Reshaping a nanobody against a Lactobacillus N-acetyltransferase

An arginine on a loop near the C-terminus, in a stretch rich in aromatic residues, marked the site where a nanobody was modelled against an N-acetyltransferase from Lactobacillus. Every structure and binding effect described here was computed, and none was measured.

The target sequence was: MYNPQDPHQFFETYDNNDVLVCRWTMDQIDRKDGTVWVMNHFFFVPTEDSKKSMPRLLDDEMDTVLDIAKESGYPIWPLDPLIIDYFEKHPEFHQIWYHRPFKR

The starting nanobody sequence was: DVQLVESGGGLVQAGGSLRLSCAASGFTFSEYIMYWGRQAPGKGREWVSDIDPDGSDAYYASSVKGRFTISRDNAKNTLYLQMNNLKPEDTALYYCVKSDDGGGVFNIVWGQGTQVTVSS

In silico complex, binder last:
């Protein structure tokens, strides 16, 4: 579970048979422009069952990520292409999305 | 078209050093943040280090800080990662990454990667 005092968050999701379905970390890094959460090590286990449930699992997991951003006040830096695509397609994430816009 | 070509990977003993290079083309290299990511076997992608467009500030994951040094040569459109005191846990495919310049994620480009293997 999310602990706001811990700069290193670890998440795992298991199915009813204790088989790992998804995991990722969120790690705070201190930058010149502020503290951000980097989403590291995002890993989704592709089975026939997990592929069918992936859209809902991803929605649930991203709700957790959004809550962490809101609670901590720090933006999220996604690295995995699946998460980046999700952020692009879901406008509620655009305000908490860290992509280092240092130009201009 | 944006192209990022990584090189310099290889097999090295623990405690050794490697220097990775990334040749960039298809964009104004000096205007962009560049970074290195990596993916170890059985794990997801991890941010390693990044560097501001003019090279003035660099940042590192805690697992590599003090051992790795990111740099860039804007005249040569080349990004570097000097890796010292390598450990078996540094074994991964290392990617050069171009960040976007504003509000779009679609412009993030990853190279094909260069393999680093650290034996004990």
């Amino acid at each position: 579970m999310y602990n706001p005092q811990d700069p290193h968050q670890f998440f795992e999701t298991y199915d009813n048979n204790d088989v790992l379905v998804c995991r990722w970390t969120m790690d705070q890094i201190d930058r010149k422009d502020g503290t951000v959460w980097v989403m590291n090590h995002f890993f989704f286990v592709p089975t026939e069952d997990s592929k069918k449930s992936m859209p809902r699992l991803l929605d649930d997991e991203m709700d957790t990520v959004l809550d962490i951003a809101k609670e901590s006040g720090y933006p999220i830096w996604p690295l995995d292409p699946l998460i980046i695509d999700y952020f692009e397609k879901h406008p509620e994430f655009h305000q908490i999305w860290y992509h280092r816009p240092f130009k201009r | 078209d944006v192209q990022l070509v990584e090189s310099g990977g290889g097999l090295v003993q623990a405690g050794g050093s490697l220097r990775l290079s990334c040749a960039a083309s298809g964009f104004t290299f000096s205007e962009y943040i560049m970074y290195w990511g990596r993916q170890a076997p059985g794990k997801g992608r991890e941010w390693v280090s990044d560097i501001d467009p003019d090279g003035s500030d660099a940042y590192y994951a805690s697992s590599v800080k003090g051992r790795f040094t990111i740099s860039r040569d804007n005249a040569k459109n080349t990004l570097y990662l000097q890796m010292n005191n390598l450990k078996p846990e540094d074994t991964a495919l290392y990617y050069c990454v171009k960040s976007d310049d504003g509000g779009g994620v679609f412009n993030i480009v990853w190279g094909q990667g260069t393999q680093v293997t650290v034996s004990s």

Numbering runs sequentially along each chain and follows no antibody scheme. The arginine, target R100, lay against binder I33 and formed salt bridges with D50 and D52 of CDR2. Binder D50 also paired with target R31, and binder D57 with target K32. Binder Y35 and W47 met target W77, while framework residues 44 to 47 ran alongside target N40 and H41. Each candidate was made from the best design so far, called the working design, and compared with it.

The first candidate, I33D/D50E, ranked far worse. It could not be placed reliably on the target, so its contacts were unknown. Plausibly, aspartate removed the nonpolar support under target R100, or the longer glutamate misaligned the salt bridges to target R31 and R100.

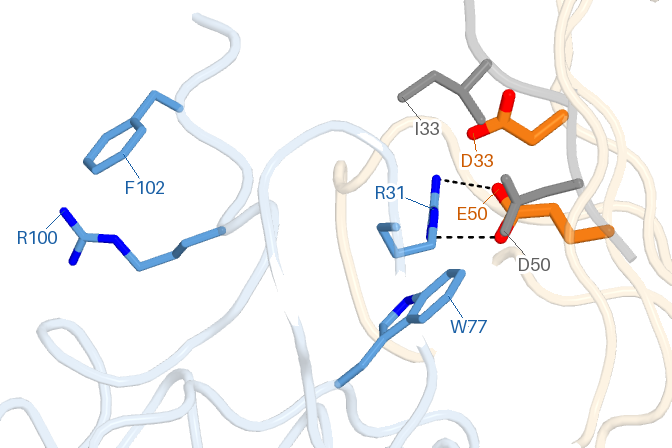
I33D/D50E near target R31, W77 and R100, with old side chains in gray, new ones in orange and target residues in blue. Each close-up shows one of several predicted models, with close polar atoms joined by dashes; the text goes by what most predictions agree on, which may be fewer bonds.

E31K/V105S was predicted to be harmless but no improvement, and was not kept. Binder K31 gave up the salt bridge to target K103, S105 lost the packing on target W97, and binder Y59 lost its hydrogen bond to the backbone of target K32. These contacts therefore seemed dispensable in the starting design.

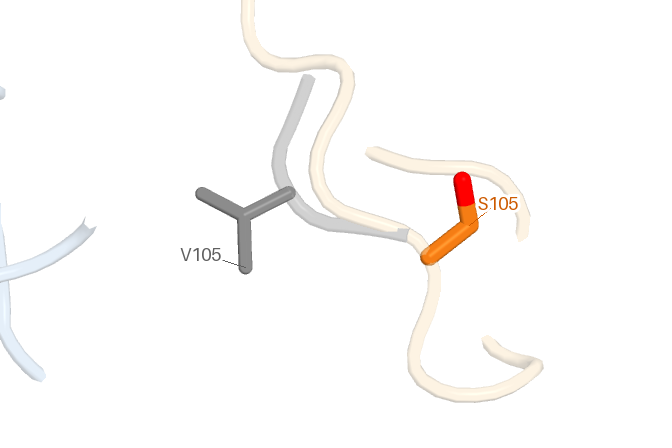
V105S, with the old binder laid onto the new pose and no target residue near enough to draw.

For Y35Q/D50R/D57R, the predicted effect was strongly negative, and no trustworthy complex emerged. The replacements removed the ring that had covered target W77 and L79 and put arginines where aspartates had faced target R31, K32 and R100. Charge repulsion was a likely contributor.

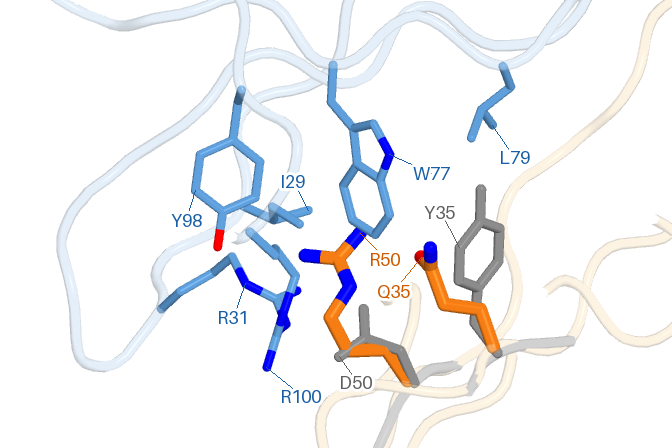
D50R and Y35Q laid onto the earlier design's pose, near target R31, W77, L79 and R100.

S99Y/G102P/F106Y was predicted to bind more tightly and became the working design. Binder Y99 reached target W77, where serine had made no lasting contact. Binder F106 had rested on target E88, whereas Y106 lay against target I84, W97 and H99. The unchanged binder D101 also gained packing and a hydrogen bond with target H99. P102 made no stable contact, though it may have stiffened CDR3. Broader coverage of the target's aromatic surface offered an explanation, but no single replacement could be credited.

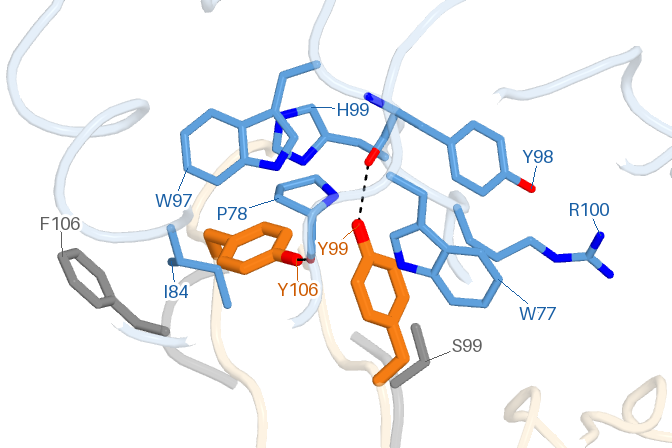
F106Y and S99Y near target W77, I84, W97 and H99, with the old binder laid onto the new pose.

Y59R/D101S/Y106S ranked far worse and yielded no reliable pose. Binder Y59 had packed on target R31, which an arginine might repel. The serines were probably too short to preserve the contacts of binder D101 with target H99 and of binder Y106 with target I84, W97 and H99.

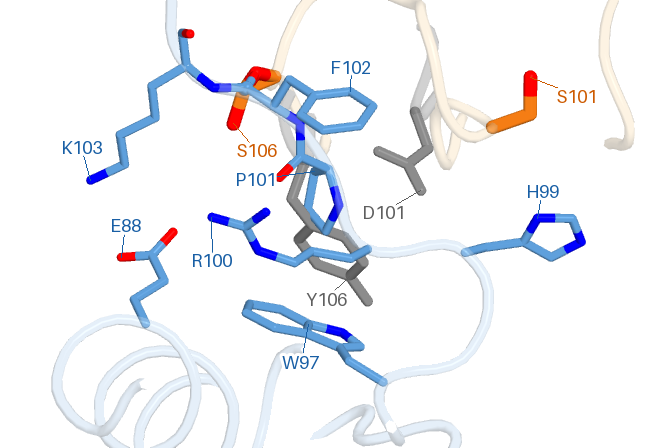
Y106S and D101S near target E88, W97 and H99.

I33Q/D52G/D101A was predicted to be harmful. Binder Q33 no longer packed on target R100, G52 lost what had become only a marginal contact, and A101 exchanged the hydrogen bond with target H99 for packing on target P101. The nanobody shifted, gaining contacts elsewhere but drawing its Y35 away from target L79. Poorer support for target R100 may have allowed the movement.

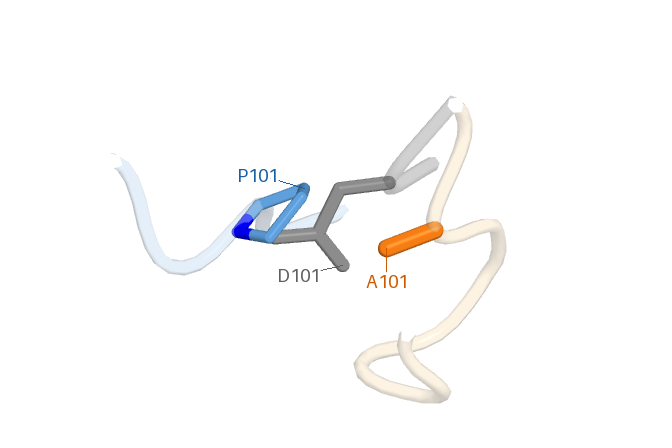
D101A beside target P101, with the old binder laid onto the new pose.

Y99L/D100N/D101G left the ranking about level and was not adopted. Binder L99 still packed on target W77, while N100 and G101 only grazed the target. The hydrogen bond from binder D101 to target H99 thus appeared expendable, and in this setting a large aliphatic side chain could apparently stand in for tyrosine.

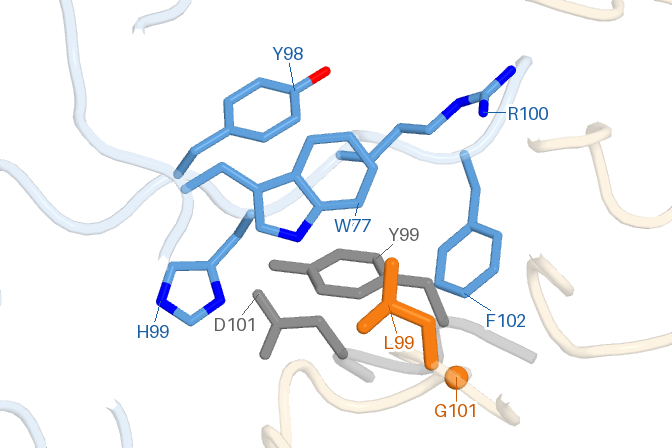
Y99L and D101G near target W77, H99 and F102.

The predicted effect of E31N/Y59F was negative. Binder position 31 made only glancing contact before and after. F59 kept the packing on target R31 and extended it to target K32 and R100, and binder I108 gained contact with target I84. The contacts did not explain the decline.

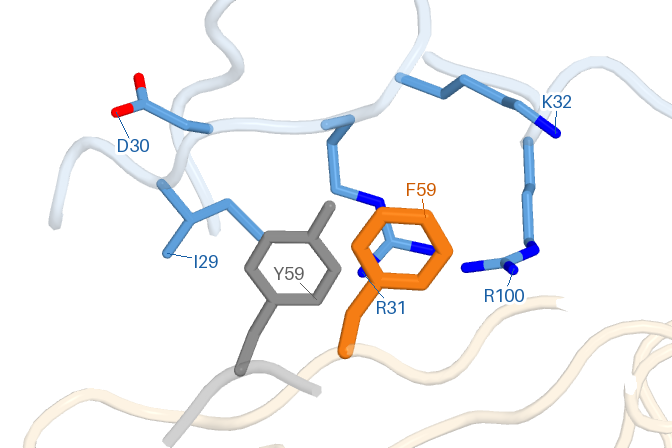
Y59F near target R31, K32 and R100.

I33V/I108P ranked better and was carried forward. Valine, a carbon smaller than isoleucine, preserved the packing on target R100. Proline settled against target I84, which binder I108 had only brushed. New hydrogen bonds joined binder Y99 to the backbone of target R100, and the backbone of binder G44 to target H41. The more compact side chains may have let the surfaces fit more closely, although their separate contributions were unknown.

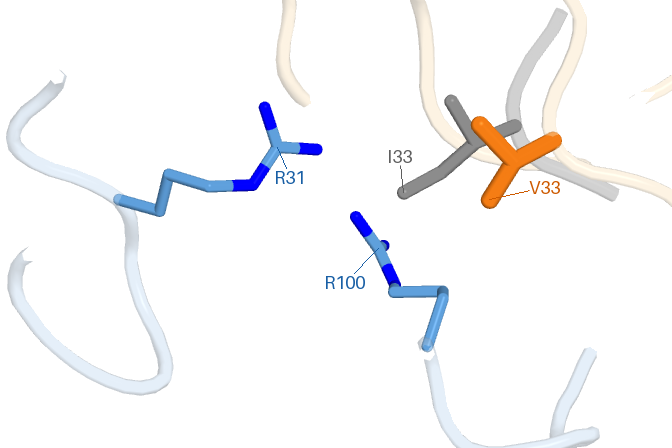
I33V beside target R31 and R100.

With Y99R/D100N/P102G, the nanobody was predicted to bind more weakly. Binder R99 lay against target W77, Y98 and H99 but lost the tyrosine's packing and hydrogen bond at target R100. N100 and G102 hardly reached the target, and binder Y106 came away from target I84 and W97. A positive charge near a basic patch, a more flexible loop, or both could have unsettled CDR3.

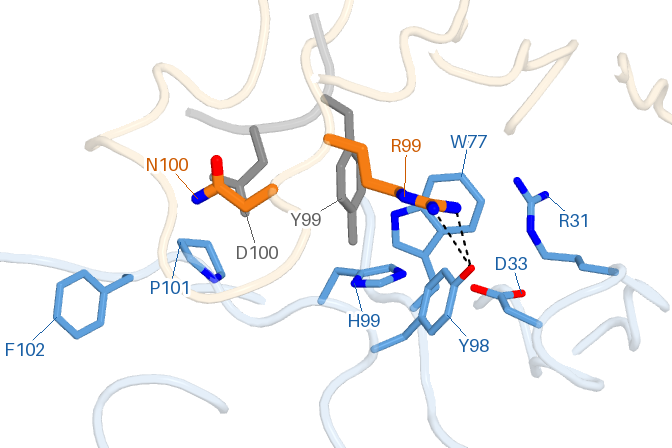
Y99R and D100N near target W77, Y98, H99 and F102.

E31D/Y59D/Y106R ranked worse. Binder D31 stayed peripheral. D59 formed a salt bridge with target R31, but at the cost of the ring's packing and a hydrogen bond to the backbone of target K32. Binder R106 kept contact with target W97 while losing target I84 and a hydrogen bond to the backbone of target P78, and binder Y99 let go of target R100. The new charge pair apparently could not make up for these losses.

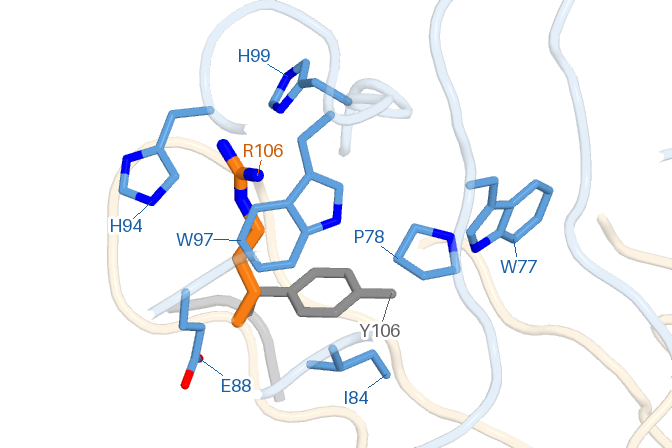
Y106R near target P78, I84, E88 and W97.

E31Y/G55P/D100P was predicted to be helpful and became the working design. Binder Y31 only skimmed target F102, and neither proline made a lasting target contact, but the neighbouring binder Y32 now packed on target F102. The benefit was therefore probably indirect. Proline restricts the backbone, and the replacements may together have held the loops in a more suitable shape.

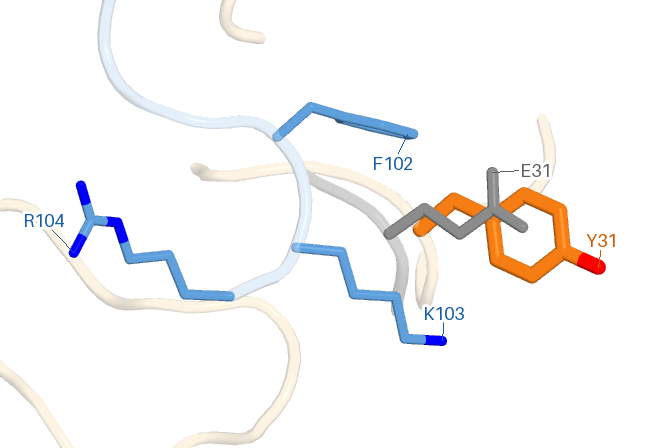
E31Y near target F102, K103 and R104.

D57Y/Y99E had a negative predicted effect. Binder Y57 still lay against target K32 but could not form the aspartate's salt bridge. Binder E99 kept contact with target R100, yet lost both the hydrogen bond to its backbone and the packing on target W77. Although it sat beside an arginine, the glutamate formed no salt bridge in return.

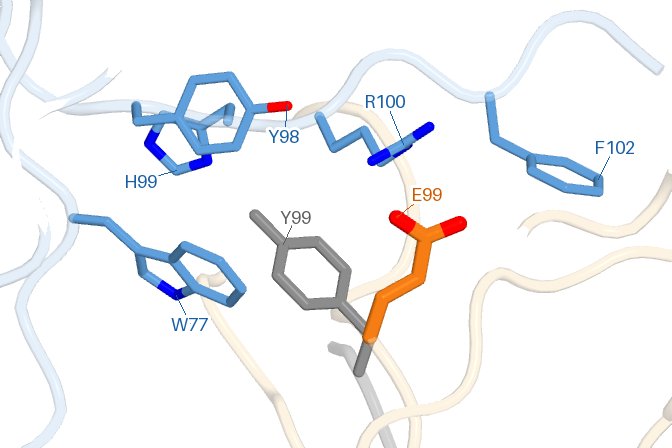
Y99E near target W77, H99 and R100.

Y99S/P102G/Y106F, which restored the starting residues at these positions, ranked far worse. Binder S99 lost target W77 and scarcely reached R100, G102 lost the contact that proline had by then made with target F102, and F106 lost target I84. Framework packing on target V38 and N40 also lapsed. A new hydrogen bond from binder N107 to target E88 did not compensate, which reinforced the value of the earlier CDR3 replacements as a group.

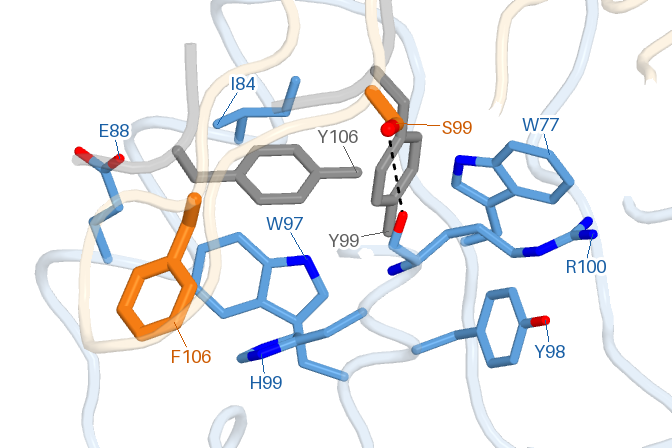
Y106F and Y99S near target W77, I84, W97 and R100.

Y59Q/Y99V/P102T was predicted to be very harmful, and its position on the target was uncertain. The replaced rings had covered target R31, W77, R100 and F102, and the tyrosines had also hydrogen-bonded to the target backbone. Weakening CDR2 and CDR3 together probably left too little to define a pose.

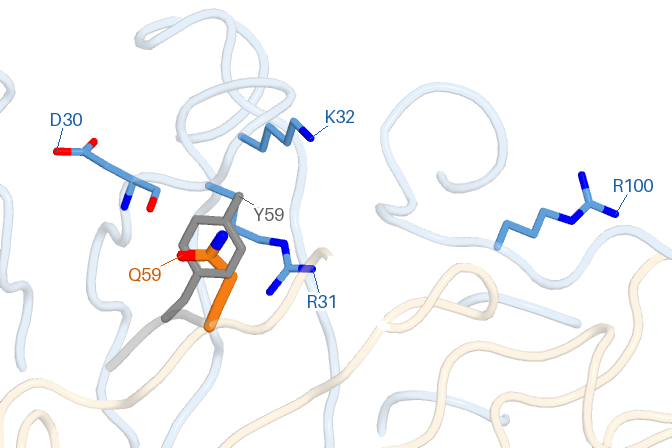
Y59Q near target R31, K32 and R100.

V33D/Y35V/D57Y ranked far worse, with no dependable model of the complex. It placed a charge where valine had supported target R100, shortened the side chain on target W77 and removed the acid paired with target K32. Both candidates with aspartate at binder position 33 had fared badly, suggesting a need for nonpolar contact there, though neither tested it alone.

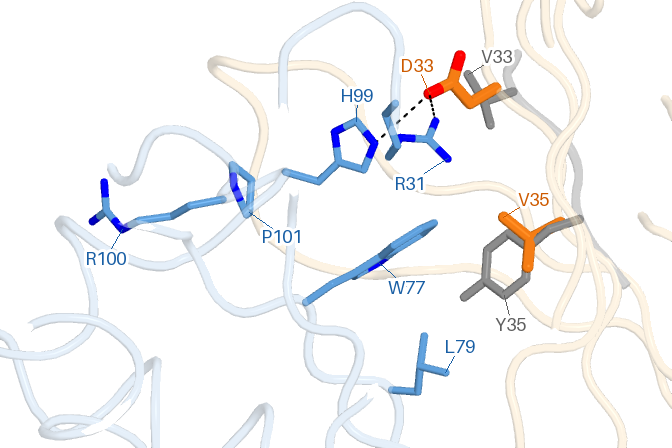
V33D and Y35V near target R31, W77 and R100.

The predicted effect of Y35I/D52T was strongly negative. Binder I35 still touched target W77, but T52 lost the salt bridge to target R100. The pose shifted, separating binder Y32, V33 and E46 from target F102, R100 and N40, respectively. The original ring, the acid, or both seemed to position the nanobody for contacts well beyond their own.

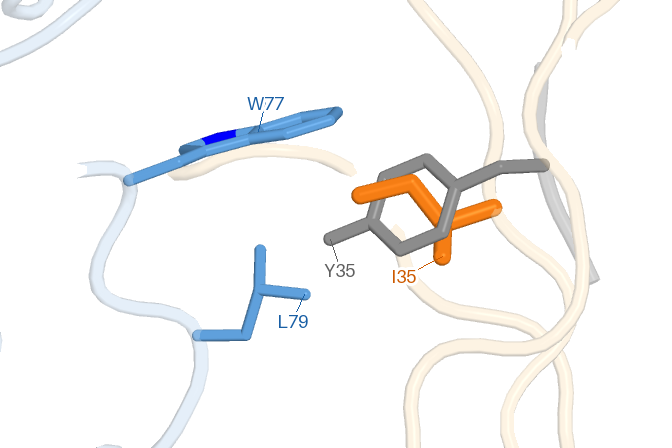
Y35I beside target W77 and L79.

D52E/D57F/Y99F was predicted to bind much more weakly. The longer E52 paired with target R31 and K32 instead of R100, and F57 lost the salt bridge to target K32. Binder F99 kept target W77 but, lacking a hydroxyl, lost the hydrogen bond to target R100 and lay against target Y98 and H99 instead. Binder V33 also left target R100, so even conservative replacements could accompany a broad retreat from this arginine, a plausible cause of the decline.

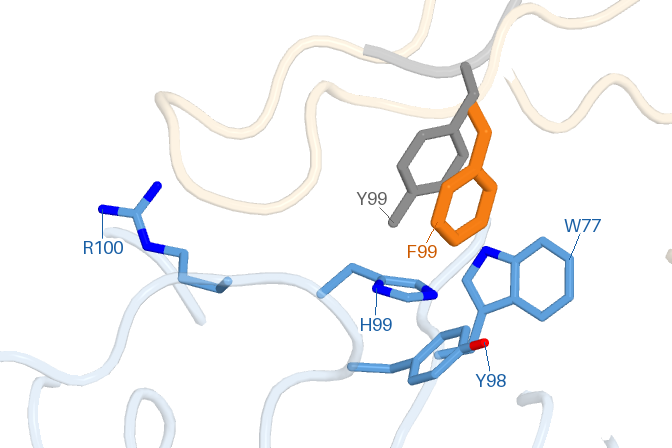
Y99F near target W77, Y98, H99 and R100.

Y32W/V33L ranked far worse. Binder W32 made only faint contact with target F102, where tyrosine had packed. L33 reached both target W77 and R100, and some contacts appeared elsewhere, but binder D50 lost its salt bridge to target R100 and binder Y106 left target H99. The added bulk or altered branching may have disturbed a close fit.

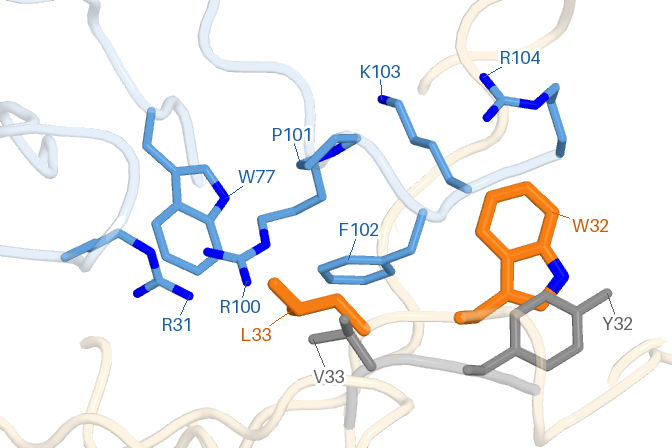
V33L and Y32W near target W77, R100 and F102.

The best design overall thus carried E31Y/I33V/G55P/S99Y/D100P/G102P/F106Y/I108P. It ranked far better than the starting nanobody, and its interface was predicted with confidence.

Its sequence was: DVQLVESGGGLVQAGGSLRLSCAASGFTFSYYVMYWGRQAPGKGREWVSDIDPDPSDAYYASSVKGRFTISRDNAKNTLYLQMNNLKPEDTALYYCVKYPDPGGVYNPVWGQGTQVTVSS

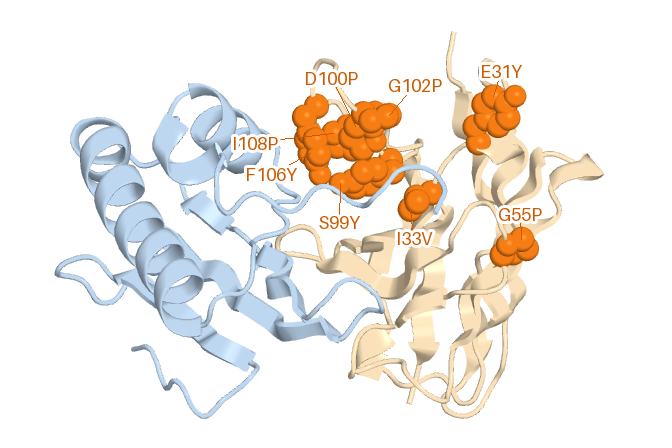
The final complex, with the target in pale blue, the binder in pale orange and side chains that differ from the start as orange spheres.

The predictions favored a binder that met the basic patch of target R31, K32 and R100 with both charge and close packing. That meant aspartates at binder positions 50, 52 and 57, tyrosine at 59, and a compact, beta-branched nonpolar residue such as valine at 33. Against target W77 they favored tyrosine at binder position 35 and a large uncharged side chain at 99. Leucine was tolerated there early on, while tyrosine could also hydrogen-bond to the backbone of target R100. Binder Y106 covered target I84, W97 and H99, P108 added packing on target I84, and binder Y32 and P102 met target F102. Framework R45, E46 and W47 supplied the rest of the interface but were never varied.

The predictions disfavored arginines facing the basic patch, longer or neutral substitutes for the CDR2 aspartates, and polar residues or leucine at binder position 33. They also went against small or charged residues at binder position 99 and the loss of the tyrosines at 32, 35, 59 and 106. A new loop proline appeared in every improvement, hinting that restrained loops suited this site. Because the replacements always came in groups, each of these preferences remained an inference from the pattern across candidates.